# Editing a nanobody against a dinitrogenase iron-molybdenum cofactor biosynthesis protein

The target is a dinitrogenase iron-molybdenum cofactor biosynthesis protein from Bacteroidota, possibly a single domain of it.

Target sequence: MKVLIAAKSEGWDAMVSDRFGRAPGFSVYNTETNKLEWHSNTENLKAEHGVGIQAAQIAASHQAELVITGGNFGPKASEVLQKTGAKLVDYAGDITVKAAIEKFVK

Starting nanobody, numbered sequentially along its chain: QVQLVETGGGLVQPGGSLKLSCAASGSDFIFDFMGWYRQAPGKQRELVATMLKNGIFYSEDSVKGRFTISRDNAKNTVYLQMNSLKPEDTAVYYCNAYTVLGGGRNYWGQGTQVTVSS

Here is the predicted structure of the unmutated complex.
């Protein structure tokens, strides 16, 4: 399965981002390969509106079944993510990407 | 190398209809999502509608029931059927497309003008 984590930077030791739509990027974890891929969000941060919808669309594009953020998703991003059938973990807290995966995956 | 080209804009009276098309060229892959943004003079660019390649879509509340997004994956083309047009719909409409390939890439068209005026 694919897991998408809003993150402040690339890598396992990076911190989970409080903001979903305005996260610096997304780490995509594949539970079958144990690989972590980085996808920058900096291009999307230039938009004043629709960033949460775009982030939700990105999560869906990666076929994420679980989506994790440190704070909240916002109502519009939540709506789109629920249409995709993804499970949402908000308020994951001030933890690393690795810790979030260990806590919420399985 | 990838280019998005919008067509179908123009001048129309209030209550009228237009259909926008955006065709992608220079790609050998199907975009993961495609959509439409618009920007009126003096305003910020705003999302209008977006659609995943599997057909799941989102439309902004101000256009729900009047605008319909659709896409043809085989042609890498996205459409926007705009009905019951109002003067406040006047804007430049931009095509947007996204792929997860290459670590995630956004593409934007040059825009097409839609003017709703009597």
């Amino acid at each position: 399965m694919k897991v998408l984590i809003a993150a402040k930077s690339e890598g396992w030791d990076a911190m989970v981002s409080d903001r979903f739509g305005r996260a610096p990027g997304f780490s995509v974890y594949n539970t079958e390969t144990n690989k972590l891929e980085w996808h920058s969000n900096t291009e999307n941060l230039k938009a004043e509106h629709g960033v949460g919808i775009q982030a939700a669309q990105i999560a869906a594009s990666h076929q994420a079944e679980l989506v994790i953020t440190g704070g909240n998703f916002g109502p519009k991003a939540s709506e789109v993510l629920q249409k995709t059938g993804a499970k949402l973990v908000d308020y994951a807290g001030d933890i690393t990407v690795k810790a979030a995966i260990e806590k919420f995956v399985k | 190398q990838v280019q998005l080209v919008e067509t179908g804009g123009g001048l129309v009276q209030p209550g009228g209809s237009l259909k926008l098309s955006c065709a992608a060229s220079g790609s050998d892959f199907i975009f993961d999502f495609m959509g439409w943004y618009r920007q009126a003079p003096g305003k910020q660019r705003e999302l209008v509608a977006t659609m995943l390649k599997n057909g799941i879509f989102y439309s902004e509340d101000s256009v729900k029931g009047r605008f319909t997004i659709s896409r043809d994956n085989a042609k890498n083309t996205v459409y926007l059927q705009m009905n019951s047009l109002k003067p406040e719909d006047t804007a430049v409409y931009y095509c947007n497309a996204y792929t997860v390939l290459g670590g995630g890439r956004n593409y934007w068209g040059q825009g097409t003008q839609v003017t709703v005026s009597s």

Every structure and binding outcome here is a computed prediction rather than a measurement.

## CDR3 and the target surface from H39 to H62

After N54T and N106F, does the binder attach better than the starting design? Yes, it is predicted to attach better, and this mutant becomes the incumbent, the best design so far. In CDR3, N106 hydrogen-bonds to target N44, whereas F106 lies against target E43, N44 and I58. Framework Y37 also settles against target Q54. Position 54 in CDR2 makes no lasting contact either way, so the broader nonpolar surface at 106 is the likelier cause, though neither edit is tested alone.

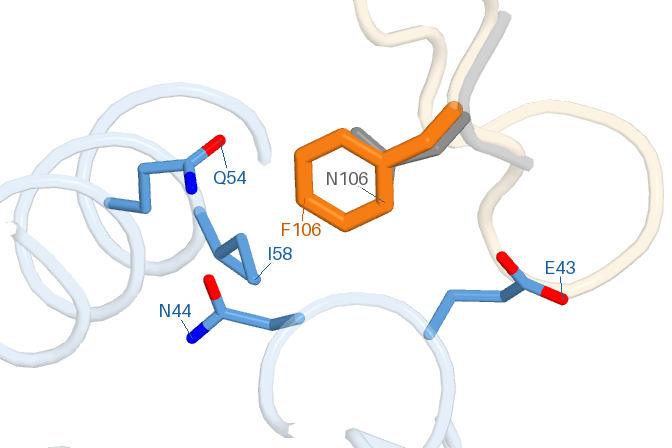
N106F beside target E43, N44, Q54 and I58, with the old side chain in gray, the new one in orange and target residues in blue. Dashes in these pictures mark polar contacts in a single prediction; a bond that most other predictions lack is treated as absent in the text.

How do N96D and Y98N alter the interaction? The predicted interaction is greatly diminished, and the incumbent stays. In CDR3, Y98 rests on I58 and S61 of a target helix, while the shorter N98 holds neither. N96 only grazes target Q54, and D96 has no stable partner. Framework Y37, Q44 and L47 lose packing too, suggesting a disturbance beyond the edited loop.

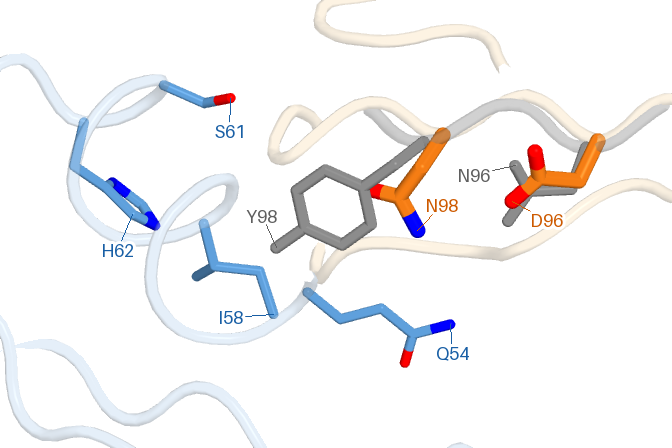
Y98N and N96D near target Q54, I58, S61 and H62.

Do G104S and F106L improve complementarity with the target? Yes, modelled binding improves, and both edits carry forward. G104 hardly reaches H39 on a target strand, but S104 packs against it and hydrogen-bonds to it, while the backbone bond from binder G103 to that histidine disappears. L106 keeps target N44 and gives up E43 and I58. The serine's small polar side chain may account for the gain, as may a better-fitting leucine.

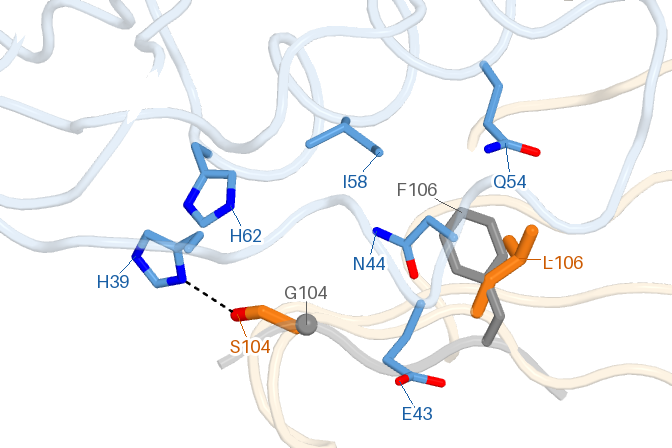
F106L and G104S with target H39, E43, N44 and I58.

Would a mutant with Y98F and V100L bind less well than the incumbent? Yes, it is expected to bind less well, and it is set aside. The incumbent's Y98 hydrogen-bonds to target H62 as well as covering I58 and S61. Without the hydroxyl, F98 retains only I58. L100 touches target S61 and H62 as valine does, but binder S104 stops packing on target H39. The missing hydroxyl is a plausible cost, although the larger leucine could contribute.

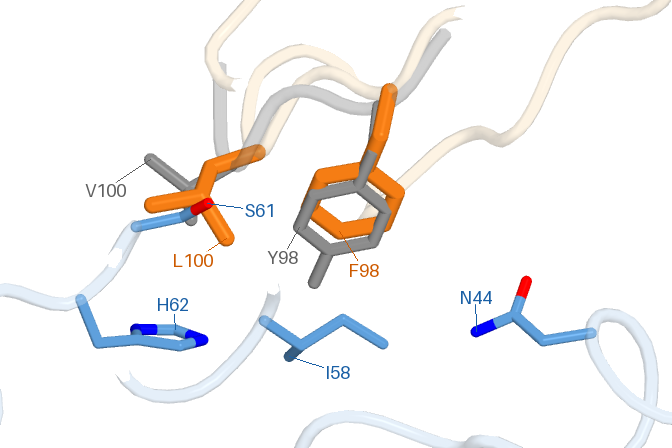
Y98F and V100L beside target I58, S61 and H62.

With Y98S and R105Q, does the binder attach better than before? No, it is predicted to attach far less well. S98 has a hydroxyl but none of tyrosine's reach, and its contacts with target I58, S61 and H62 vanish. CDR3 position 105 has no regular partner as either residue. Binder Y58 gains target E79, which apparently cannot make up for the loss.

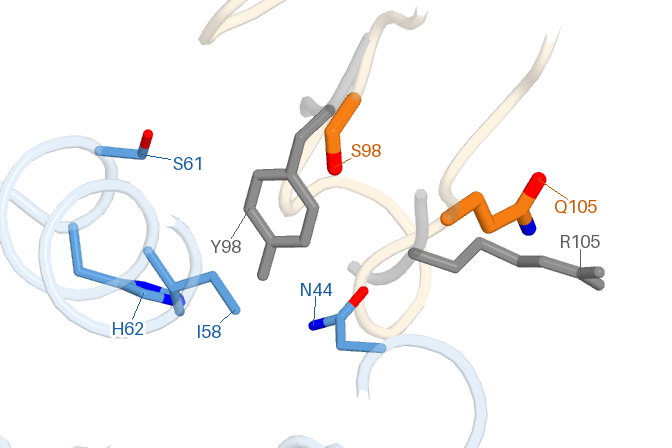
Y98S and R105Q near target N44, I58, S61 and H62.

## CDR2 and CDR1 around target Q57

What do L52S, F57Y and N96S do to the interaction? The computed interaction is enhanced, and this mutant becomes the incumbent. In CDR2, L52 leans on target Q57 and A60, while S52 just brushes Q57. Y57 preserves the backbone hydrogen bond to target K83, and S96 loses a marginal touch on target Q54.

The gains appear elsewhere. The backbone of binder I56 bonds to target Q57, binder Y58 packs on target E79, and framework L47 pairs backbone to backbone with target H49. A smaller residue at 52 may let CDR2 seat more closely, though the edits are not separated.

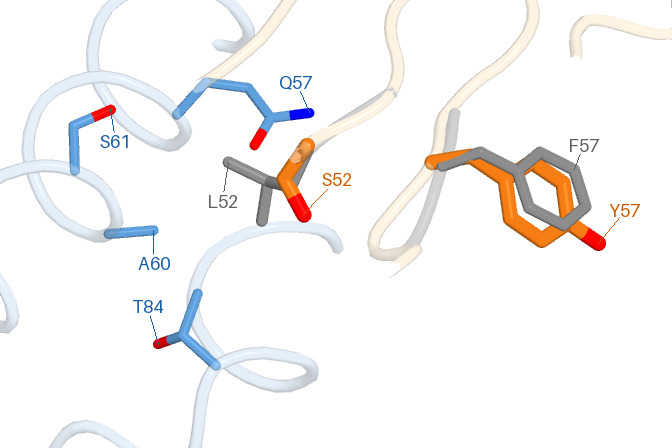
L52S and F57Y near target Q57, A60, S61 and T84.

Is the fit improved by S52L and S104G? No, predicted binding worsens sharply. L52 regains target Q57 and A60, but binder I56 loses its bond to Q57 and binder Y58 leaves target E79. G104 gives up serine's hold on target H39, and the returning G103 backbone bond seems a poor substitute. Binder L106 also loses a backbone bond to target N44.

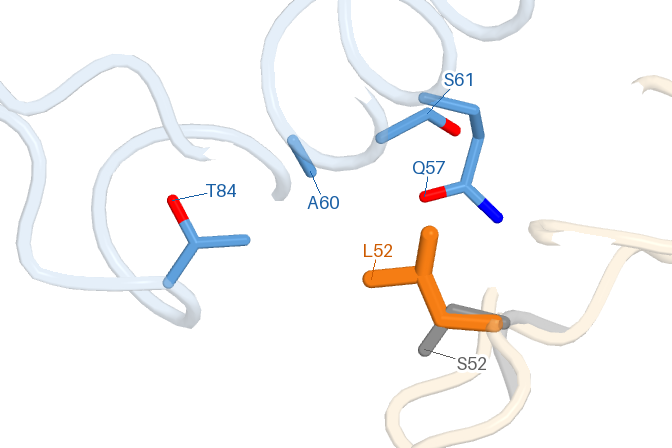
S52L beside target Q57, A60 and S61.

Would the D32E, F33Q and T50N mutant bind better or less well than the incumbent? Far less well, according to the prediction. In CDR1, F33 spreads over target Q54, Q57 and I58, whereas Q33 bonds to Q54, touches Q57 and abandons I58. E32 stays on target S61, and N50 in CDR2 adds a hydrogen bond to target Q57. Framework Y37 and L47 lose their bonds to target Q54 and H49. New polar links apparently cannot replace the aromatic cover and framework contacts.

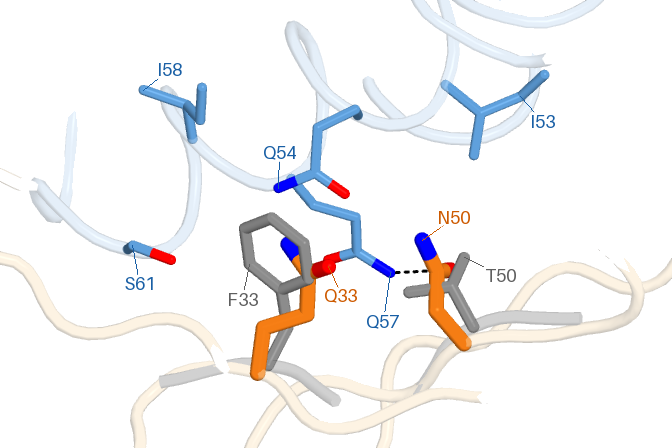
F33Q and T50N with target Q54, Q57 and I58.

## CDR3 and its neighbouring loops

After D32E and S104F, does the binder hold the target better? No, it is modelled to hold far less well. E32 touches target S61 just as aspartate does. F104 lies against target H39 and H62 but cannot make serine's hydrogen bond to H39. That bond may matter more than added bulk, although D32E could share the blame.

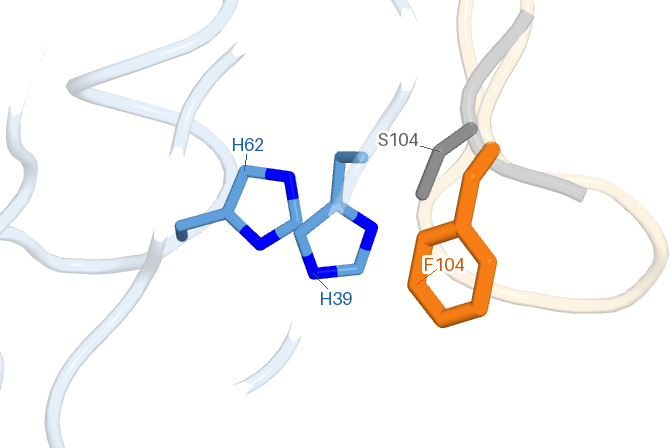
S104F beside target H39 and H62.

How do S52T, Y57F and Y98V change the interaction? It is greatly diminished in the prediction. T52 presses more on target Q57, and F57 keeps the backbone bond to target K83. V98, however, leaves target I58, S61 and H62 and only skims N44. Framework contacts rearrange as well: binder K64 gains a salt bridge to target E79, while R45 and L47 lose their backbone pairing with target E48 and H49. Losing the tyrosine at 98 probably contributes heavily.

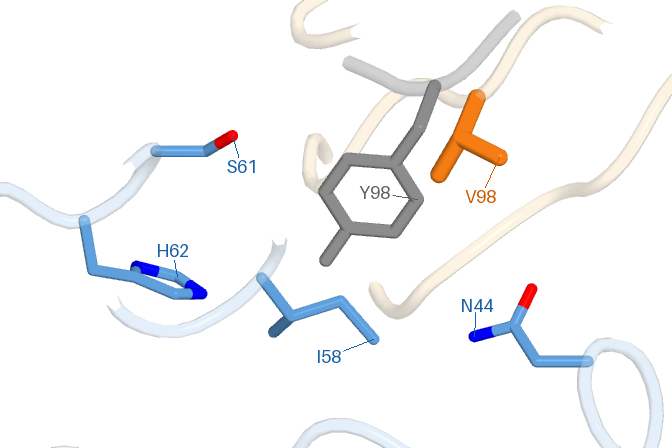
Y98V among target N44, I58, S61 and H62.

Do I56T and L106F make the surfaces more complementary? No, computed binding becomes much worse. In CDR2, I56 spans K83 and T84 on a target helix and bonds through its backbone to Q57. The smaller, more polar T56 keeps only K83, and binder Y58 slips off target K76 and E79. F106 packs on target N44 and Q54 as leucine does, but lacks the backbone bond to N44.

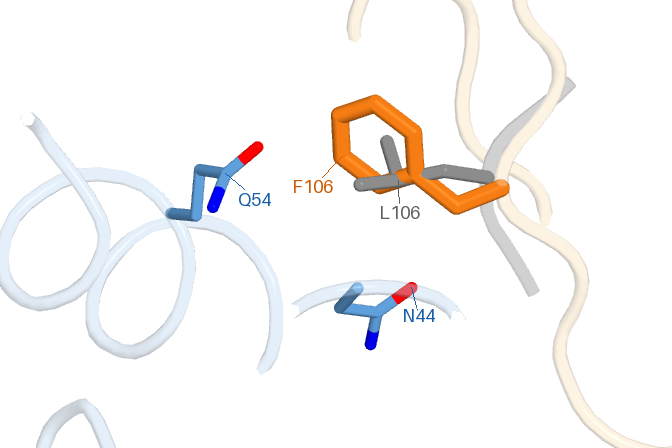
L106F with target N44 and Q54.

## CDR2 and the target helices

Would T50R, Y58K and Y98M leave the binder weaker than the incumbent? Yes, it is predicted to be far weaker. No reliable binding pose emerges, so the new contacts are unknown. In the incumbent, T50 sits against target Q57, Y58 covers target I53, K76, E79 and V80, and Y98 holds target I58, S61 and H62. Removing both rings and adding positive charge near the target's lysines could each be damaging.

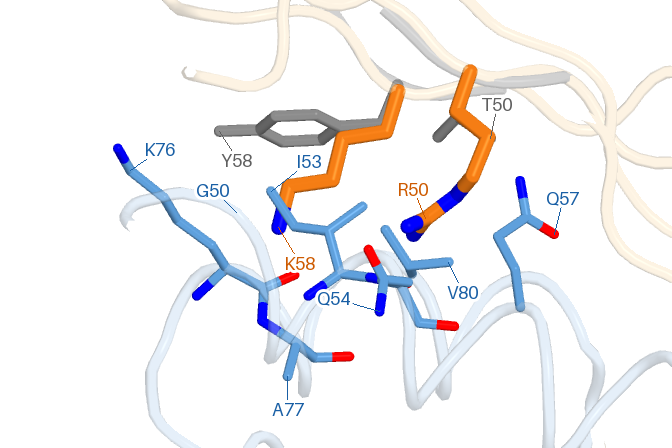
Y58K and T50R, overlaid on the incumbent's pose, near target I53, Q57, K76 and V80.

Does the binder attach better after T50Q and I56Y? No, its predicted attachment is far poorer. Q50 exchanges threonine's packing on target Q57 for glancing touches on I53, Q54 and Q57. Y56 reaches target V80 and K83 but loses T84 and the backbone bond to Q57. Binder Y57 loses its bond to target K83, and binder Y58 leaves target K76 and E79. The larger side chains seem to unseat CDR2.

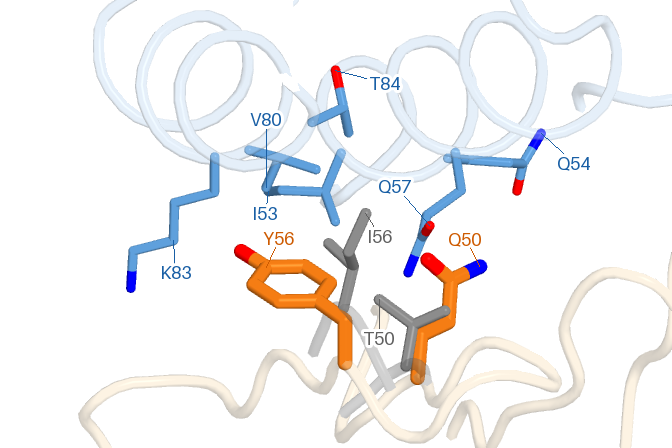
I56Y and T50Q with target Q57, V80, K83 and T84.

What effect do F33P, S52E and Y57V have on the interaction? The modelled interaction is strongly diminished. P33 retains target Q57 and I58 but loses Q54. E52 lies on target Q57 and A60, much as leucine does, and V57 no longer bonds to target K83. Binder Y58 loses target E79 and Y98 loses target S61, so the disruption reaches all three loops and cannot be pinned on one edit.

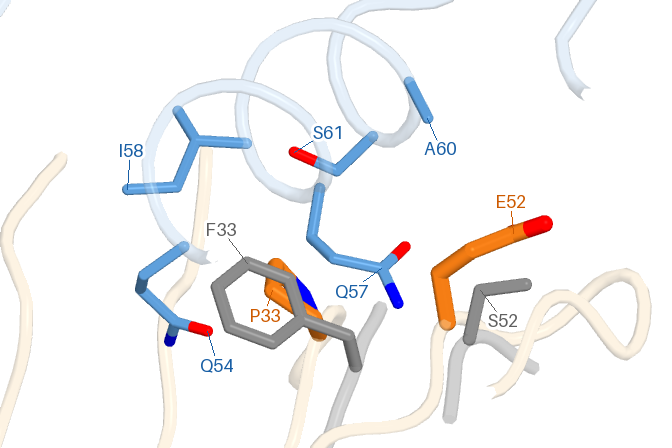
F33P and S52E near target Q54, Q57, I58 and A60.

## The loops around target S61 and N44

Do D32N, V100T and L106F improve complementarity? No, predicted binding worsens. N32 drops a negative charge but stays on target S61, and T100, a polar counterpart of valine, stays on target S61 and H62. The visible difference is that F106 again lacks the backbone bond to target N44, perhaps because its ring shifts CDR3.

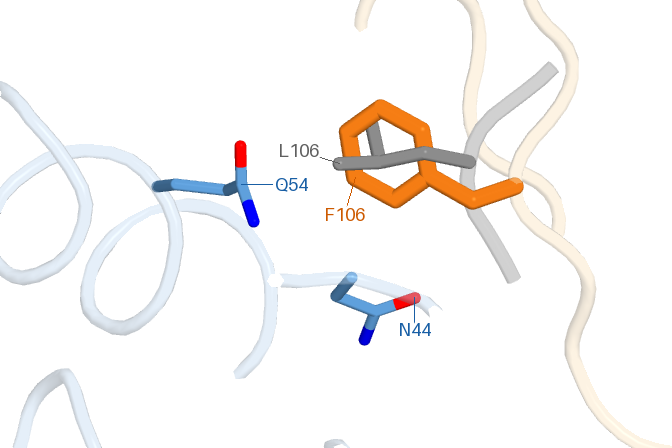
L106F beside target N44 and Q54.

Would the S52L and V100T mutant bind less well than the incumbent? Yes, it is expected to bind less well. T100 preserves valine's contacts. L52 again covers target Q57 and A60, and again binder I56 loses its bond to Q57 and binder Y58 loses target E79. The repeated pattern supports the inference that leucine here hinders the seating of CDR2.

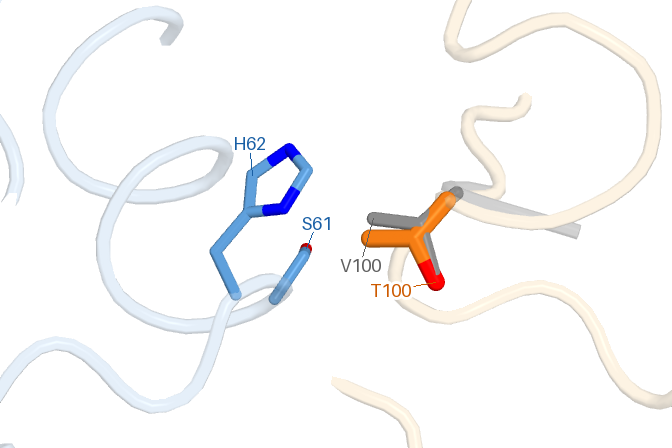
V100T with target S61 and H62.

After I56H and Y98Q, does the binder attach better than before? No, it is predicted to attach much less well. The mutant has no dependable pose from which to read contacts. Both edits put more polar side chains where the incumbent packs, I56 on target K83 and T84 and Y98 on target I58 and S61, which may remove support from both CDR2 and CDR3.

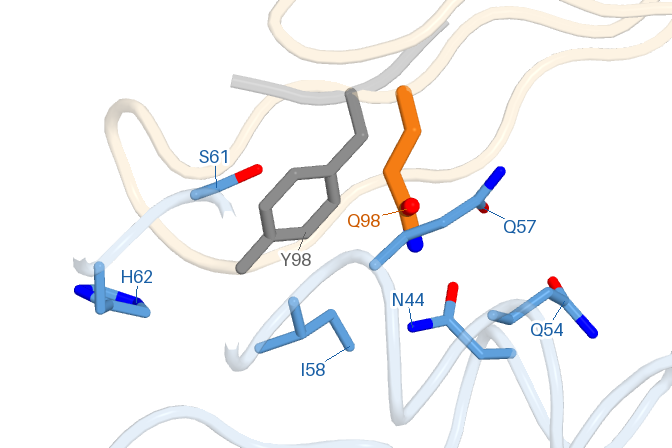
Y98Q near target I58, S61 and H62.

How do D32N and L106F alter the interaction? The computed interaction is greatly diminished. N32 remains on target S61, while F106 loses the backbone bond to target N44 and packs on N44 and I58 rather than N44 and Q54. The same pair fares less badly when V100T accompanies it, so threonine at 100 is not always harmful. The contacts do not clearly explain that difference.

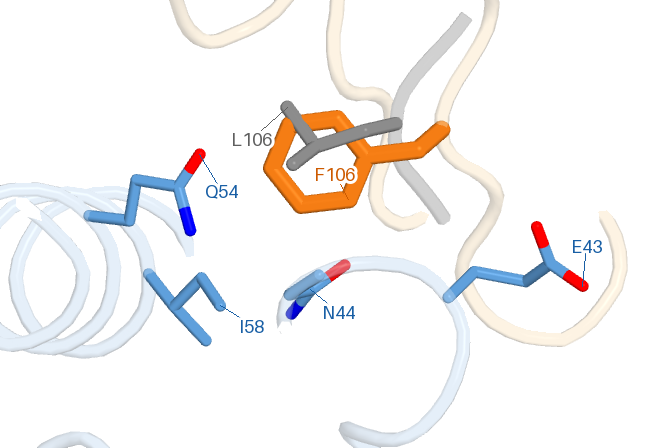
L106F among target E43, N44, Q54 and I58.

Do S104Y and L106S give a better fit? No, modelled binding worsens greatly. Y104 lies on target H39 and I58 without serine's hydrogen bond. S106 keeps no lasting hold on target N44 or Q54, and framework W108 loses target K46. Added bulk at 104 apparently does not compensate for these losses.

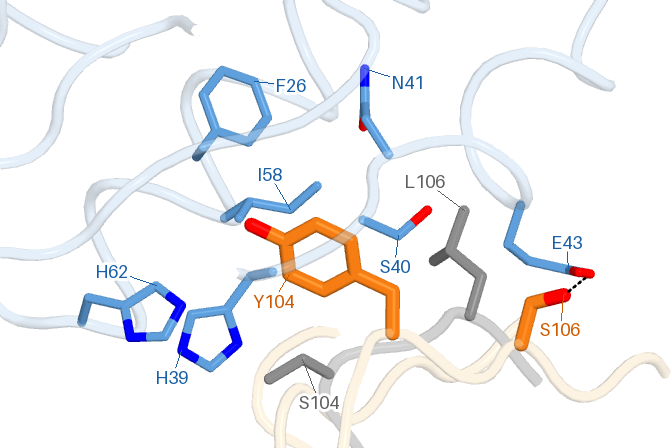
S104Y and L106S near target H39, E43, I58 and H62.

## What this target wants from a binder

The best design carries L52S, N54T, F57Y, N96S, G104S and N106L. It is predicted to bind far better than the start, with a confidently modelled interface.

Final sequence: QVQLVETGGGLVQPGGSLKLSCAASGSDFIFDFMGWYRQAPGKQRELVATMSKTGIYYSEDSVKGRFTISRDNAKNTVYLQMNSLKPEDTAVYYCSAYTVLGGSRLYWGQGTQVTVSS

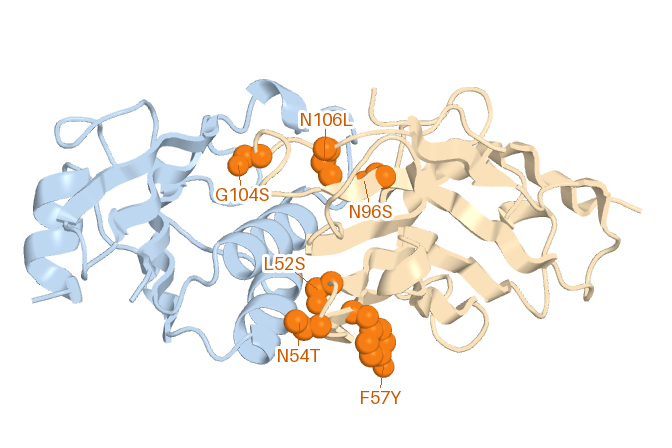
The whole final complex, with the target in pale blue, the binder in pale orange and side chains that differ from the start as orange spheres.

The predictions favor aromatic side chains laid across the target's helices: binder F33 on Q54, Q57 and I58, binder Y58 on I53, K76, E79 and V80, and binder Y98 on I58 and S61 with its hydroxyl bonded to H62. Every mutant that replaces Y98 fares worse, although each carries other edits too.

In CDR2 they favor compact T50 and S52, with I56 against target K83 and T84, and backbone bonds from binder positions 56 and 57 to target Q57 and K83. In CDR3 they favor a small hydrogen-bonding serine at 104 for target H39, and leucine at 106 for target N44 and Q54. Binder D32 and V100 complete the contact around target S61, though the evidence for those particular side chains is weaker. The framework contributes too, with Y37 bonded to target Q54, R45 and L47 paired with the target loop at E48 and H49, and E60 forming a salt bridge to target K76.

The predictions argue against stripping the rings from binder positions 33, 58 and 98, enlarging 50, 52 or 104, and replacing I56 or L106. Extra contact at an edited residue is a poor guide when its neighbours lose theirs.